The target is the protein adenylyltransferase MntA from Thermococcus cleftensis.

Target sequence: MAMLTLEEIESILTAHKKELRERFGVREIGVFGSYVRGEAKEDSDVDILVDFEEIPSLLKFIELEEYLEALLGLRVDLVMKSSLKSGIAKTVLREVVYV

Starting nanobody, numbered sequentially along the chain: QVQLVESGGGLVQPGGSLRLSCAASGFDYDLDYIQEMGWFRQAPGQGLEAVAAIRLSNGATYYADSVKGRFTISRDNSKNTLYLQMNSLRAEDTAVYYCAALIIYLGYGGSGGVYWGQGTLVTVSS

A model of the two together, with the target as the first chain:
């Protein structure tokens, strides 16, 4: 699998932001983790932080995850912002790059 | 640590039945909330297919057209266990079956999202 740079990931997400909002109810979306820290390896998942207008169904959440994987050509670890533990939230929210 | 463990897979002849189980553990049931659970499958060389799901708050269910009338999703609230009763099995049902849960933490923070089991193999063959 080819790696993408953070800039490439941001560009792809920006280009699809309208569909993310309209089809999946995504209010905010950003990247965190190894891709943001410059530590990503060939086999690294892309850590994506998402916030929704309303929490989606199981099927819709998985559909979104698969949609993002198809767009990026990379494995995606999709995490809901509203569900972050407070200690972890500080670290994630400090480093996240919103699109 | 949240874990989902599937069991009940195996080899069965066409027309037979199996019941899959998915035990959920590692939850703080006073603080954590499982919104929905479901079964997914992946046959060799195929993509992931949603099979059935159940919304835990109201019991609403989903079934793929290919399994309607043959499969039944259910849960045991006292054991926090999800089941898939599979009747009238066909060769086309051969796949690895995965349990999934959409989990929302209601307390102070947490990692919400979809959690997966490791899968259980179902083989339907004469």
């Amino acid at each position: 699998m080819a790696m993408l740079t953070l800039e490439e990931i941001e560009s792809i997400l920006t280009a699809h932001k309208k569909e993310l909002r309209e089809r999946f109810g995504v209010r905010e979306i950003g990247v965190f983790g190894s891709y943001v820290r410059g530590e990503a390896k060939e086999d690294s998942d892309v850590d994506i932080l998402v916030d929704f207008e309303e929490i989606p169904s199981l099927l819709k959440f998985i559909e979104l995850e698969e949609y993002l994987e198809a767009l990026l050509g990379l494995r995606v670890d999709l995490v809901m912002k509203s569900s972050l533990k407070s200690g972890i939230a500080k670290t994630v929210l400090r480093e996240v790059v919103y699109v | 640590q949240v874990q989902l463990v599937e069991s009940g897979g195996g080899l069965v002849q066409p027309g037979g039945s199996l019941r899959l189980s998915c035990a959920a553990s590692g939850f703080d049931y006073d603080l954590d909330y499982i919104q929905e659970m479901g079964w997914f499958r992946q046959a060799p060389g195929q993509g992931l297919e949603a099979v059935a799901a159940i919304r835990l708050s109201n019991g609403a269910t989903y079934y793929a057209d290919s399994v309607k009338g043959r499969f039944t999703i259910s849960r045991d609230n006292s054991k926090n266990t999800l089941y898939l009763q599979m009747n009238s099995l066909r060769a086309e049902d051969t796949a690895v079956y995965y349990c999934a849960a959409l989990i929302i933490y209601l307390g102070y923070g947490g990692s919400g999202g979809v959690y997966w089991g490791q899968g259980t193999l179902v083989t339907v063959s004469s």

All structures and outcomes here are computed predictions, with no experimental measurement behind them.

## Variant 1: Q35Y, Y108G, G113K

In the binder, Q35 of CDR1 grazes target I55, while in CDR3, Y108 grazes target K85 and G113 brushes target F61 and M80. What happens when all three are replaced?

Prediction: The variant comes out ahead and becomes the working design. Y35 rests against target I55, G108 forms a backbone hydrogen bond with target S86, and K113 makes a salt bridge with target D77. Any of these could contribute, since they arrive together.

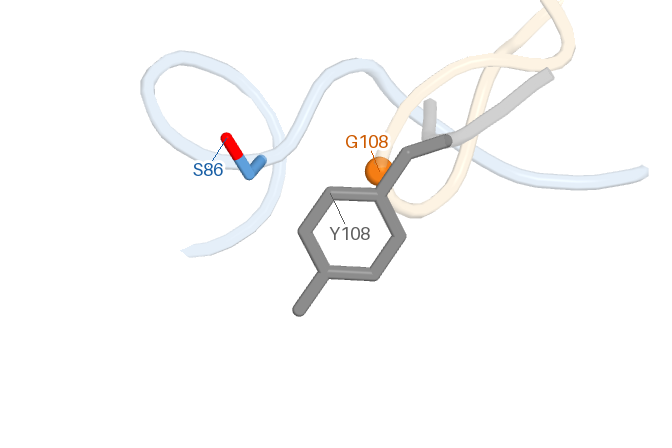
Y108G near target S86, with the old side chain in gray, the new residue in orange and the target in blue. Each close-up shows one of several predicted models, with close polar atoms joined by dashes; the description keeps to bonds found in a majority of the models.

## Variant 2: S111Y

S111 in CDR3 touches target L84 and shares a backbone hydrogen bond with target S83. How does a much larger tyrosine fare?

Prediction: It is predicted to bind better, and S111Y is carried forward. Y111 lies against target V79 and I88, nonpolar side chains that a ring can probably cover better than a small polar serine.

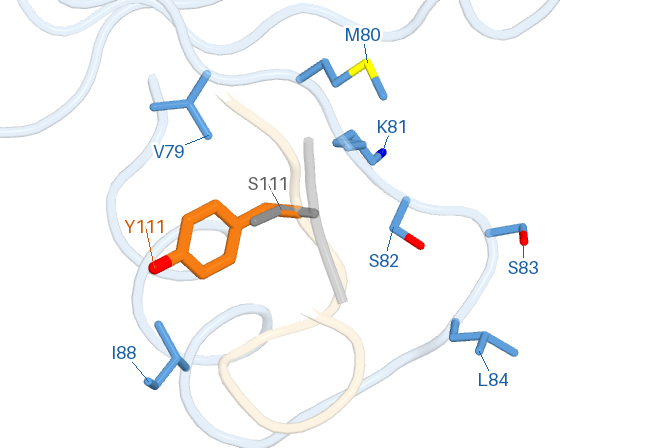
S111Y with target V79 through L84 and I88.

## Variant 3: G110I

The neighboring binder residue, G110, pairs its backbone with that of target S82. Does giving it a branched side chain matter?

Prediction: The replacement is predicted to be neutral, so G110 stays. I110 keeps the hydrogen bond and adds contact with target S82 and L84, to no evident advantage.

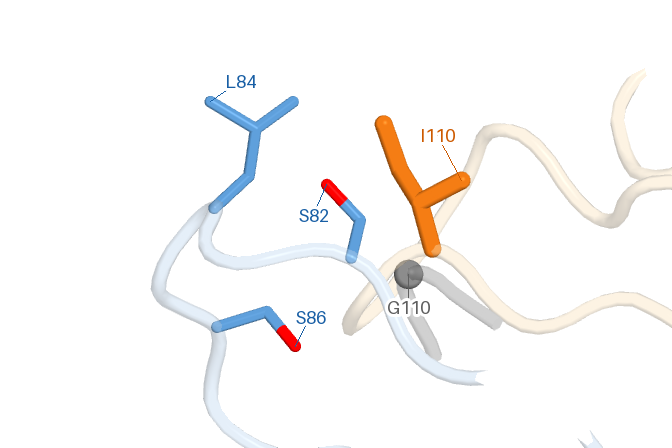
G110I with target S82, L84 and S86.

## Variant 4: G110Y

What if the same glycine, bonded through its backbone to target S82, becomes aromatic?

Prediction: This scores level with the working design and is not kept. Y110 retains the bond, touches target S82, S83, L84 and A89, and hydrogen bonds to the A89 backbone. The backbone pairing may matter more here than the side chain.

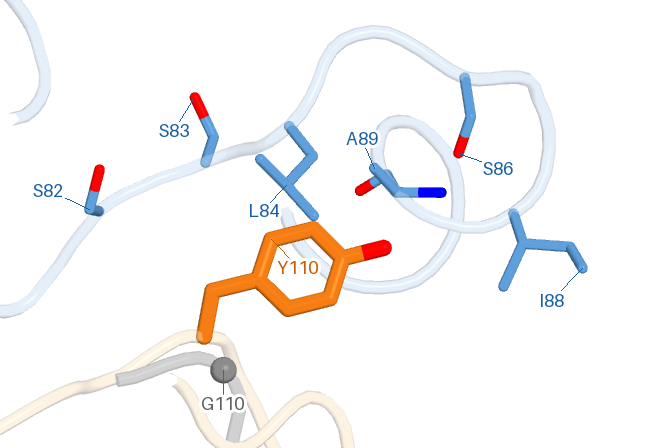
G110Y with target S82, S83, L84 and A89, the old binder overlaid on the new pose.

## Variant 5: E36D, A60N, G110I

E36 in CDR1 touches target S57 and L58 and hydrogen bonds to the L58 backbone. A60 in CDR2 has no steady partner, and binder G110 pairs with target S82. What does changing them together do?

Prediction: The predicted effect is neutral, leaving the working design unchanged. The shorter D36 loses target S57 but holds L58, N60 finds no partner, and I110 reaches target S86, I88 and A89. The individual effects may be small or may cancel.

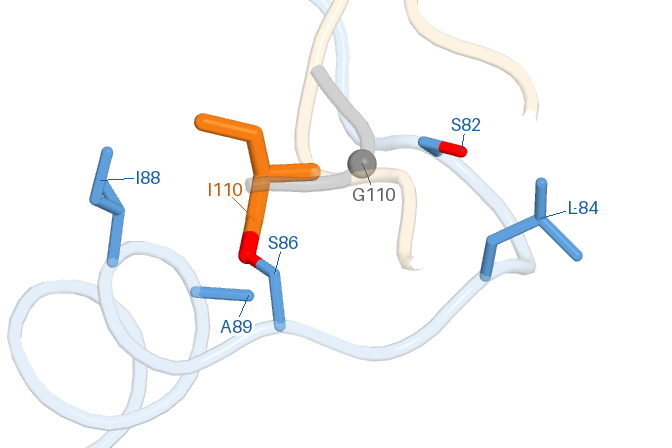
G110I with target S82, L84, S86, I88 and A89.

## Variant 6: K113F

Binder K113 forms the salt bridge with target D77. What follows from trading its charge for a nonpolar ring?

Prediction: The variant is predicted to bind worse, so lysine stays. F113 settles against target V79, which apparently does not make up for the lost charge pair.

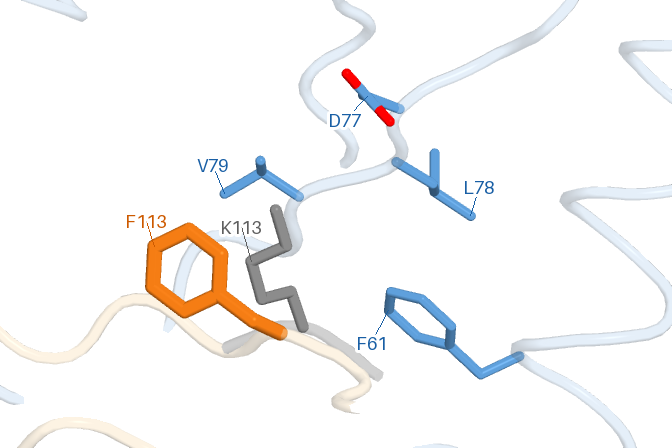
K113F with target F61, D77, L78 and V79.

## Variant 7: D30L, G108S, K113G

D30 in CDR1 has no steady contact at this stage, binder G108 only brushes target S86, and K113 pairs with target D77. Where does replacing all three leave the design?

Prediction: It comes out slightly behind and is set aside. The pose shifts, L30 and S108 lack steady contacts, and G113 only grazes target F61 and L78. Losing the salt bridge is a plausible cause, in line with K113F, though it is not isolated here.

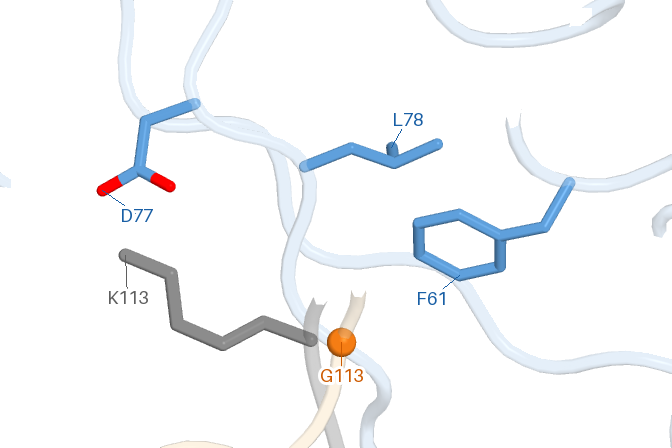
K113G with target F61, D77 and L78.

## Variant 8: G108L

Binder G108 makes only glancing contact with target S86. What does leucine do in its place?

Prediction: It scores slightly above glycine and joins the working design. L108 has no steady target contact, so the contacts do not explain the gain.

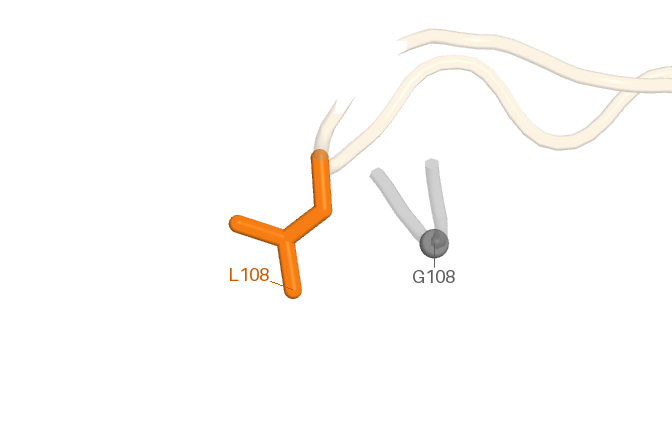
G108L, the old binder overlaid on the new pose, with no target residue close enough to draw.

## Variant 9: E36D, L106R, G110T

Binder E36 contacts target S57 and L58, L106 in CDR3 lies against target L84 and K90, and G110 pairs with target S82. How do a shorter acid, an arginine and a threonine compare?

Prediction: The combination is predicted to be deleterious and is dropped. D36 holds target L58 and T110 adds hydrogen bonds along target S82 to L84, but R106 has no steady contact. Arginine may be poorly suited beside nonpolar L84 and positive K90, although the other replacements could share the cost.

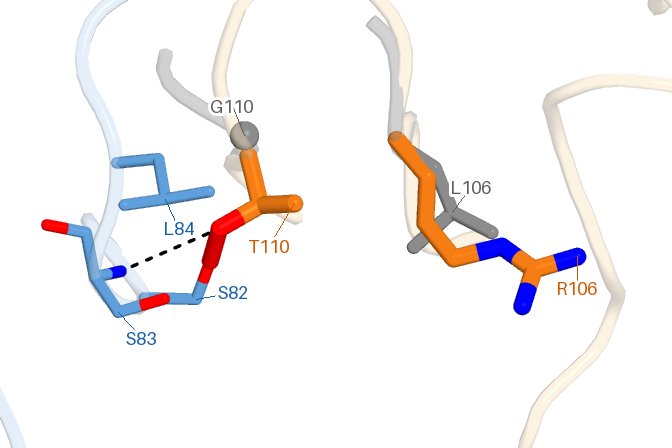
G110T and L106R with target S82, S83 and L84, the old binder overlaid on the new pose.

## Variant 10: S57F

The binder's own S57, in CDR2, just reaches target V96. What is the effect of phenylalanine here?

Prediction: The predicted effect is negative, and serine stays. F57 makes no lasting target contact. The contacts give no clear cause, though an exposed nonpolar ring may be unfavorable.

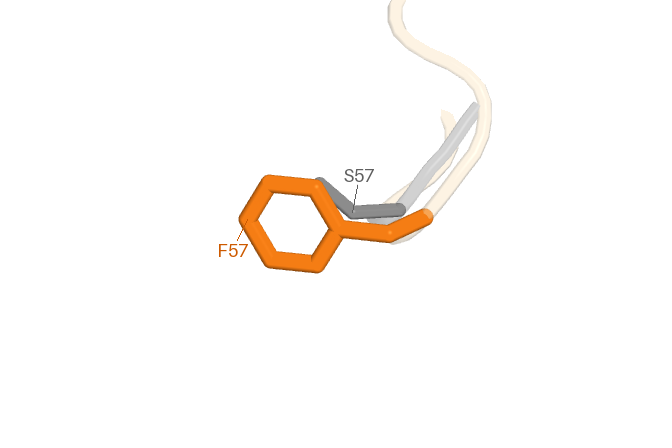
Binder S57F, the old binder overlaid on the new pose, with no target residue close enough to draw.

## Variant 11: L102W

L102 in CDR3 sits against target F61. How does the larger tryptophan compare?

Prediction: It scores below the working design, which keeps leucine. W102 touches target I55, P56, S57, L58, F61 and M80, but the pose shifts and binder framework residue F40 loses target L59. The ring probably needs more room than the original arrangement allows.

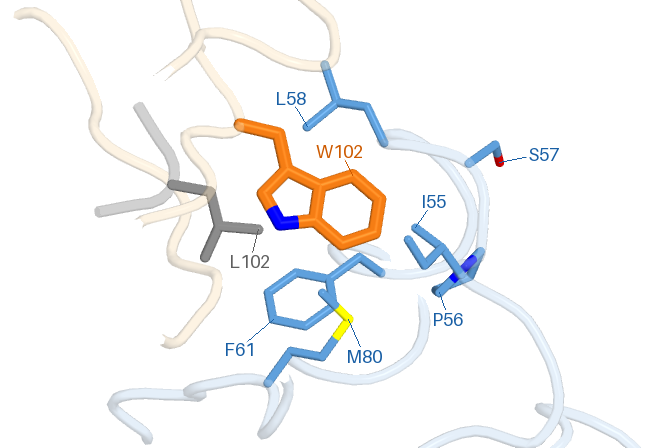
L102W with target I55 through L58, F61 and M80.

## Variant 12: Y111V, G112W, V114I

Along CDR3, Y111 covers target V79, G112 pairs with the backbone of target M80, and V114 nestles among target L58, F61 and I62. What comes of resizing all three?

Prediction: The variant is predicted to bind far worse and is discarded. Its pose is too uncertain for contacts to be read. Loss of the tyrosine or crowding by tryptophan could be responsible, but no single replacement can be blamed.

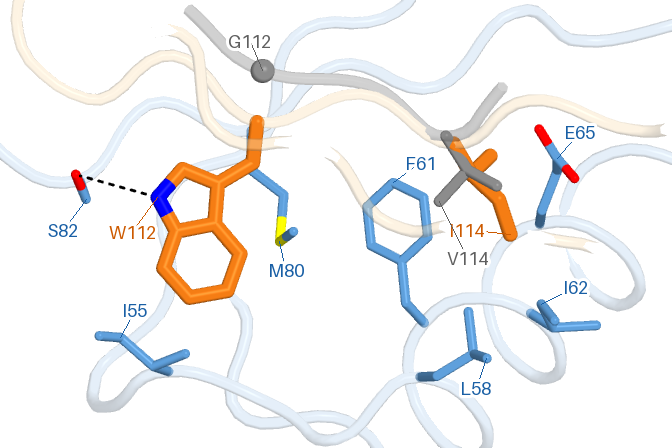
G112W and V114I with target residues including L58, F61, I62 and M80.

## Variant 13: M37L, S57Y, I104Y

M37 in CDR1 grazes target L58, binder S57 grazes target V96, and I104 in CDR3 lies against target I55 and M80. How do a leucine and two tyrosines fare?

Prediction: They come out far behind, and none is kept. L37 still grazes target L58, Y57 has no steady partner, and Y104 adds target S82. The pose shifts and binder G110 loses its backbone bond to S82, suggesting that added bulk displaces the loop, though the replacements cannot be separated.

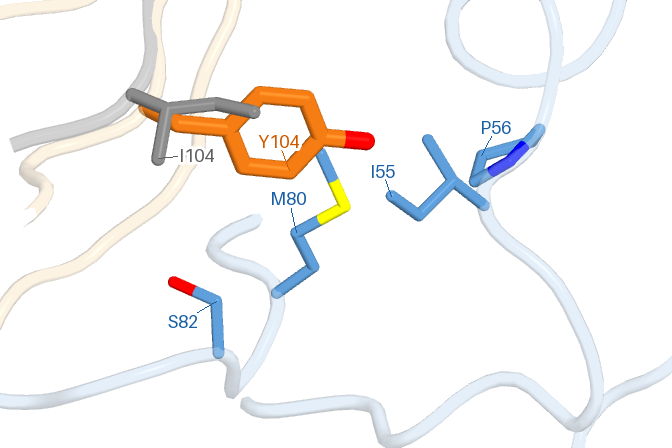
I104Y with target I55, P56, M80 and S82, the old binder overlaid on the new pose.

## Variant 14: L31I

L31 in CDR1 has no steady target contact. Does switching to its isomer make a difference?

Prediction: It is predicted to bind about as well, so L31 stays. The pose shifts, I31 brushes target K85, and binder D32 forms a salt bridge with that lysine, while binder I104 loses target M80. These changes may offset one another.

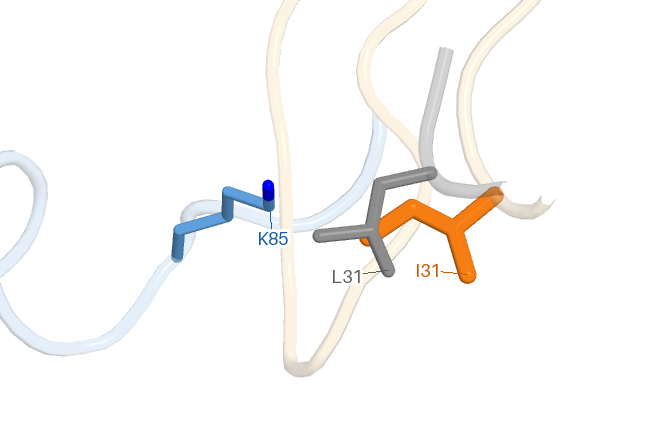
L31I with target K85, the old binder overlaid on the new pose.

## Variant 15: Y29F, L102Y, L106F

Y29 in CDR1 skims target R94, binder L102 touches target F61, and L106 meets target L84 and K90. What if the tyrosine loses its hydroxyl and both leucines become aromatic?

Prediction: The predicted effect is strongly negative, and the working design stands. F29 has no steady contact, Y102 spreads over the same target residues as W102 did, and F106 only skims target S83 to K85. Crowding at 102 and looser packing at 106 may both contribute.

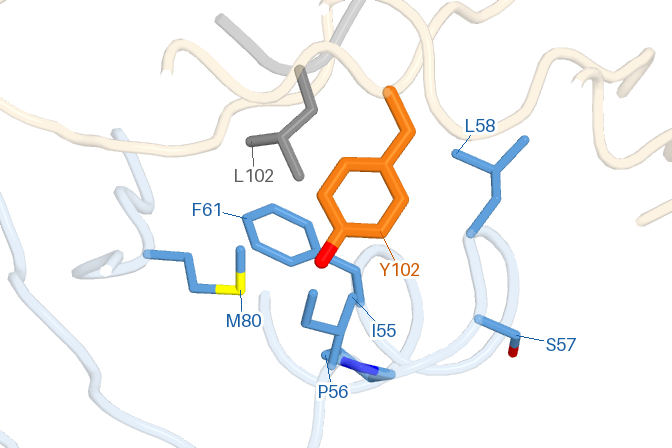
L102Y with target I55 through L58, F61 and M80.

## Variant 16: V114L

Binder V114 fits against L58, F61 and I62 on a target helix. What does a side chain with one more carbon do?

Prediction: It is predicted to bind worse, and valine stays. L114 keeps target F61 and I62 but loses L58, and binder I104 loses target M80. The compact valine probably matches this surface more closely.

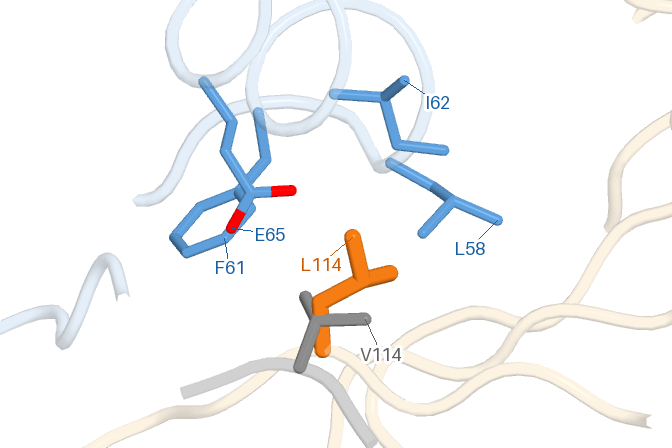
V114L with target L58, F61, I62 and E65.

## What the predictions favor

The best design is variant 8, which carries Q35Y, Y108L, S111Y and G113K relative to the start. It scores far above the starting nanobody, and its interface is predicted with confidence.

Final sequence: QVQLVESGGGLVQPGGSLRLSCAASGFDYDLDYIYEMGWFRQAPGQGLEAVAAIRLSNGATYYADSVKGRFTISRDNSKNTLYLQMNSLRAEDTAVYYCAALIIYLGLGGYGKVYWGQGTLVTVSS

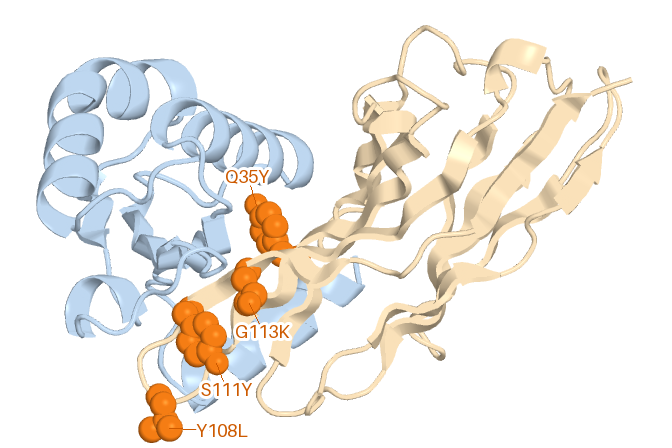
The final complex, with the target in pale blue, the binder in pale orange and side chains that differ from the start as orange spheres.

The predictions favor a closely fitted nonpolar surface over the target helix bearing L58, L59, F61 and I62. Binder F40, A50, Y62, A100, L102, V114 and W116 supply it, while E36 hydrogen bonds to the backbone of target L58. Nearby, binder Y35 and I104 cover target I55.

Along target D77 to S82, they favor a positive side chain at binder 113 facing D77, tyrosine at 111 against V79, and backbone pairing from G112 and G110 to M80 and S82. Binder L106 against target L84 and K90, Y33 against target V97, and a salt bridge from D30 to target R94 complete the modelled interface.

They disfavor removing the charge at binder 113, placing aromatic rings at 57 or 102, and lengthening 114 to leucine. Arginine or phenylalanine at 106, tyrosine at 104 and tryptophan at 112 are suspect, though seen only in combinations. Isoleucine or tyrosine at 110 is tolerated without benefit: on this target, touching more residues does not by itself improve predicted binding.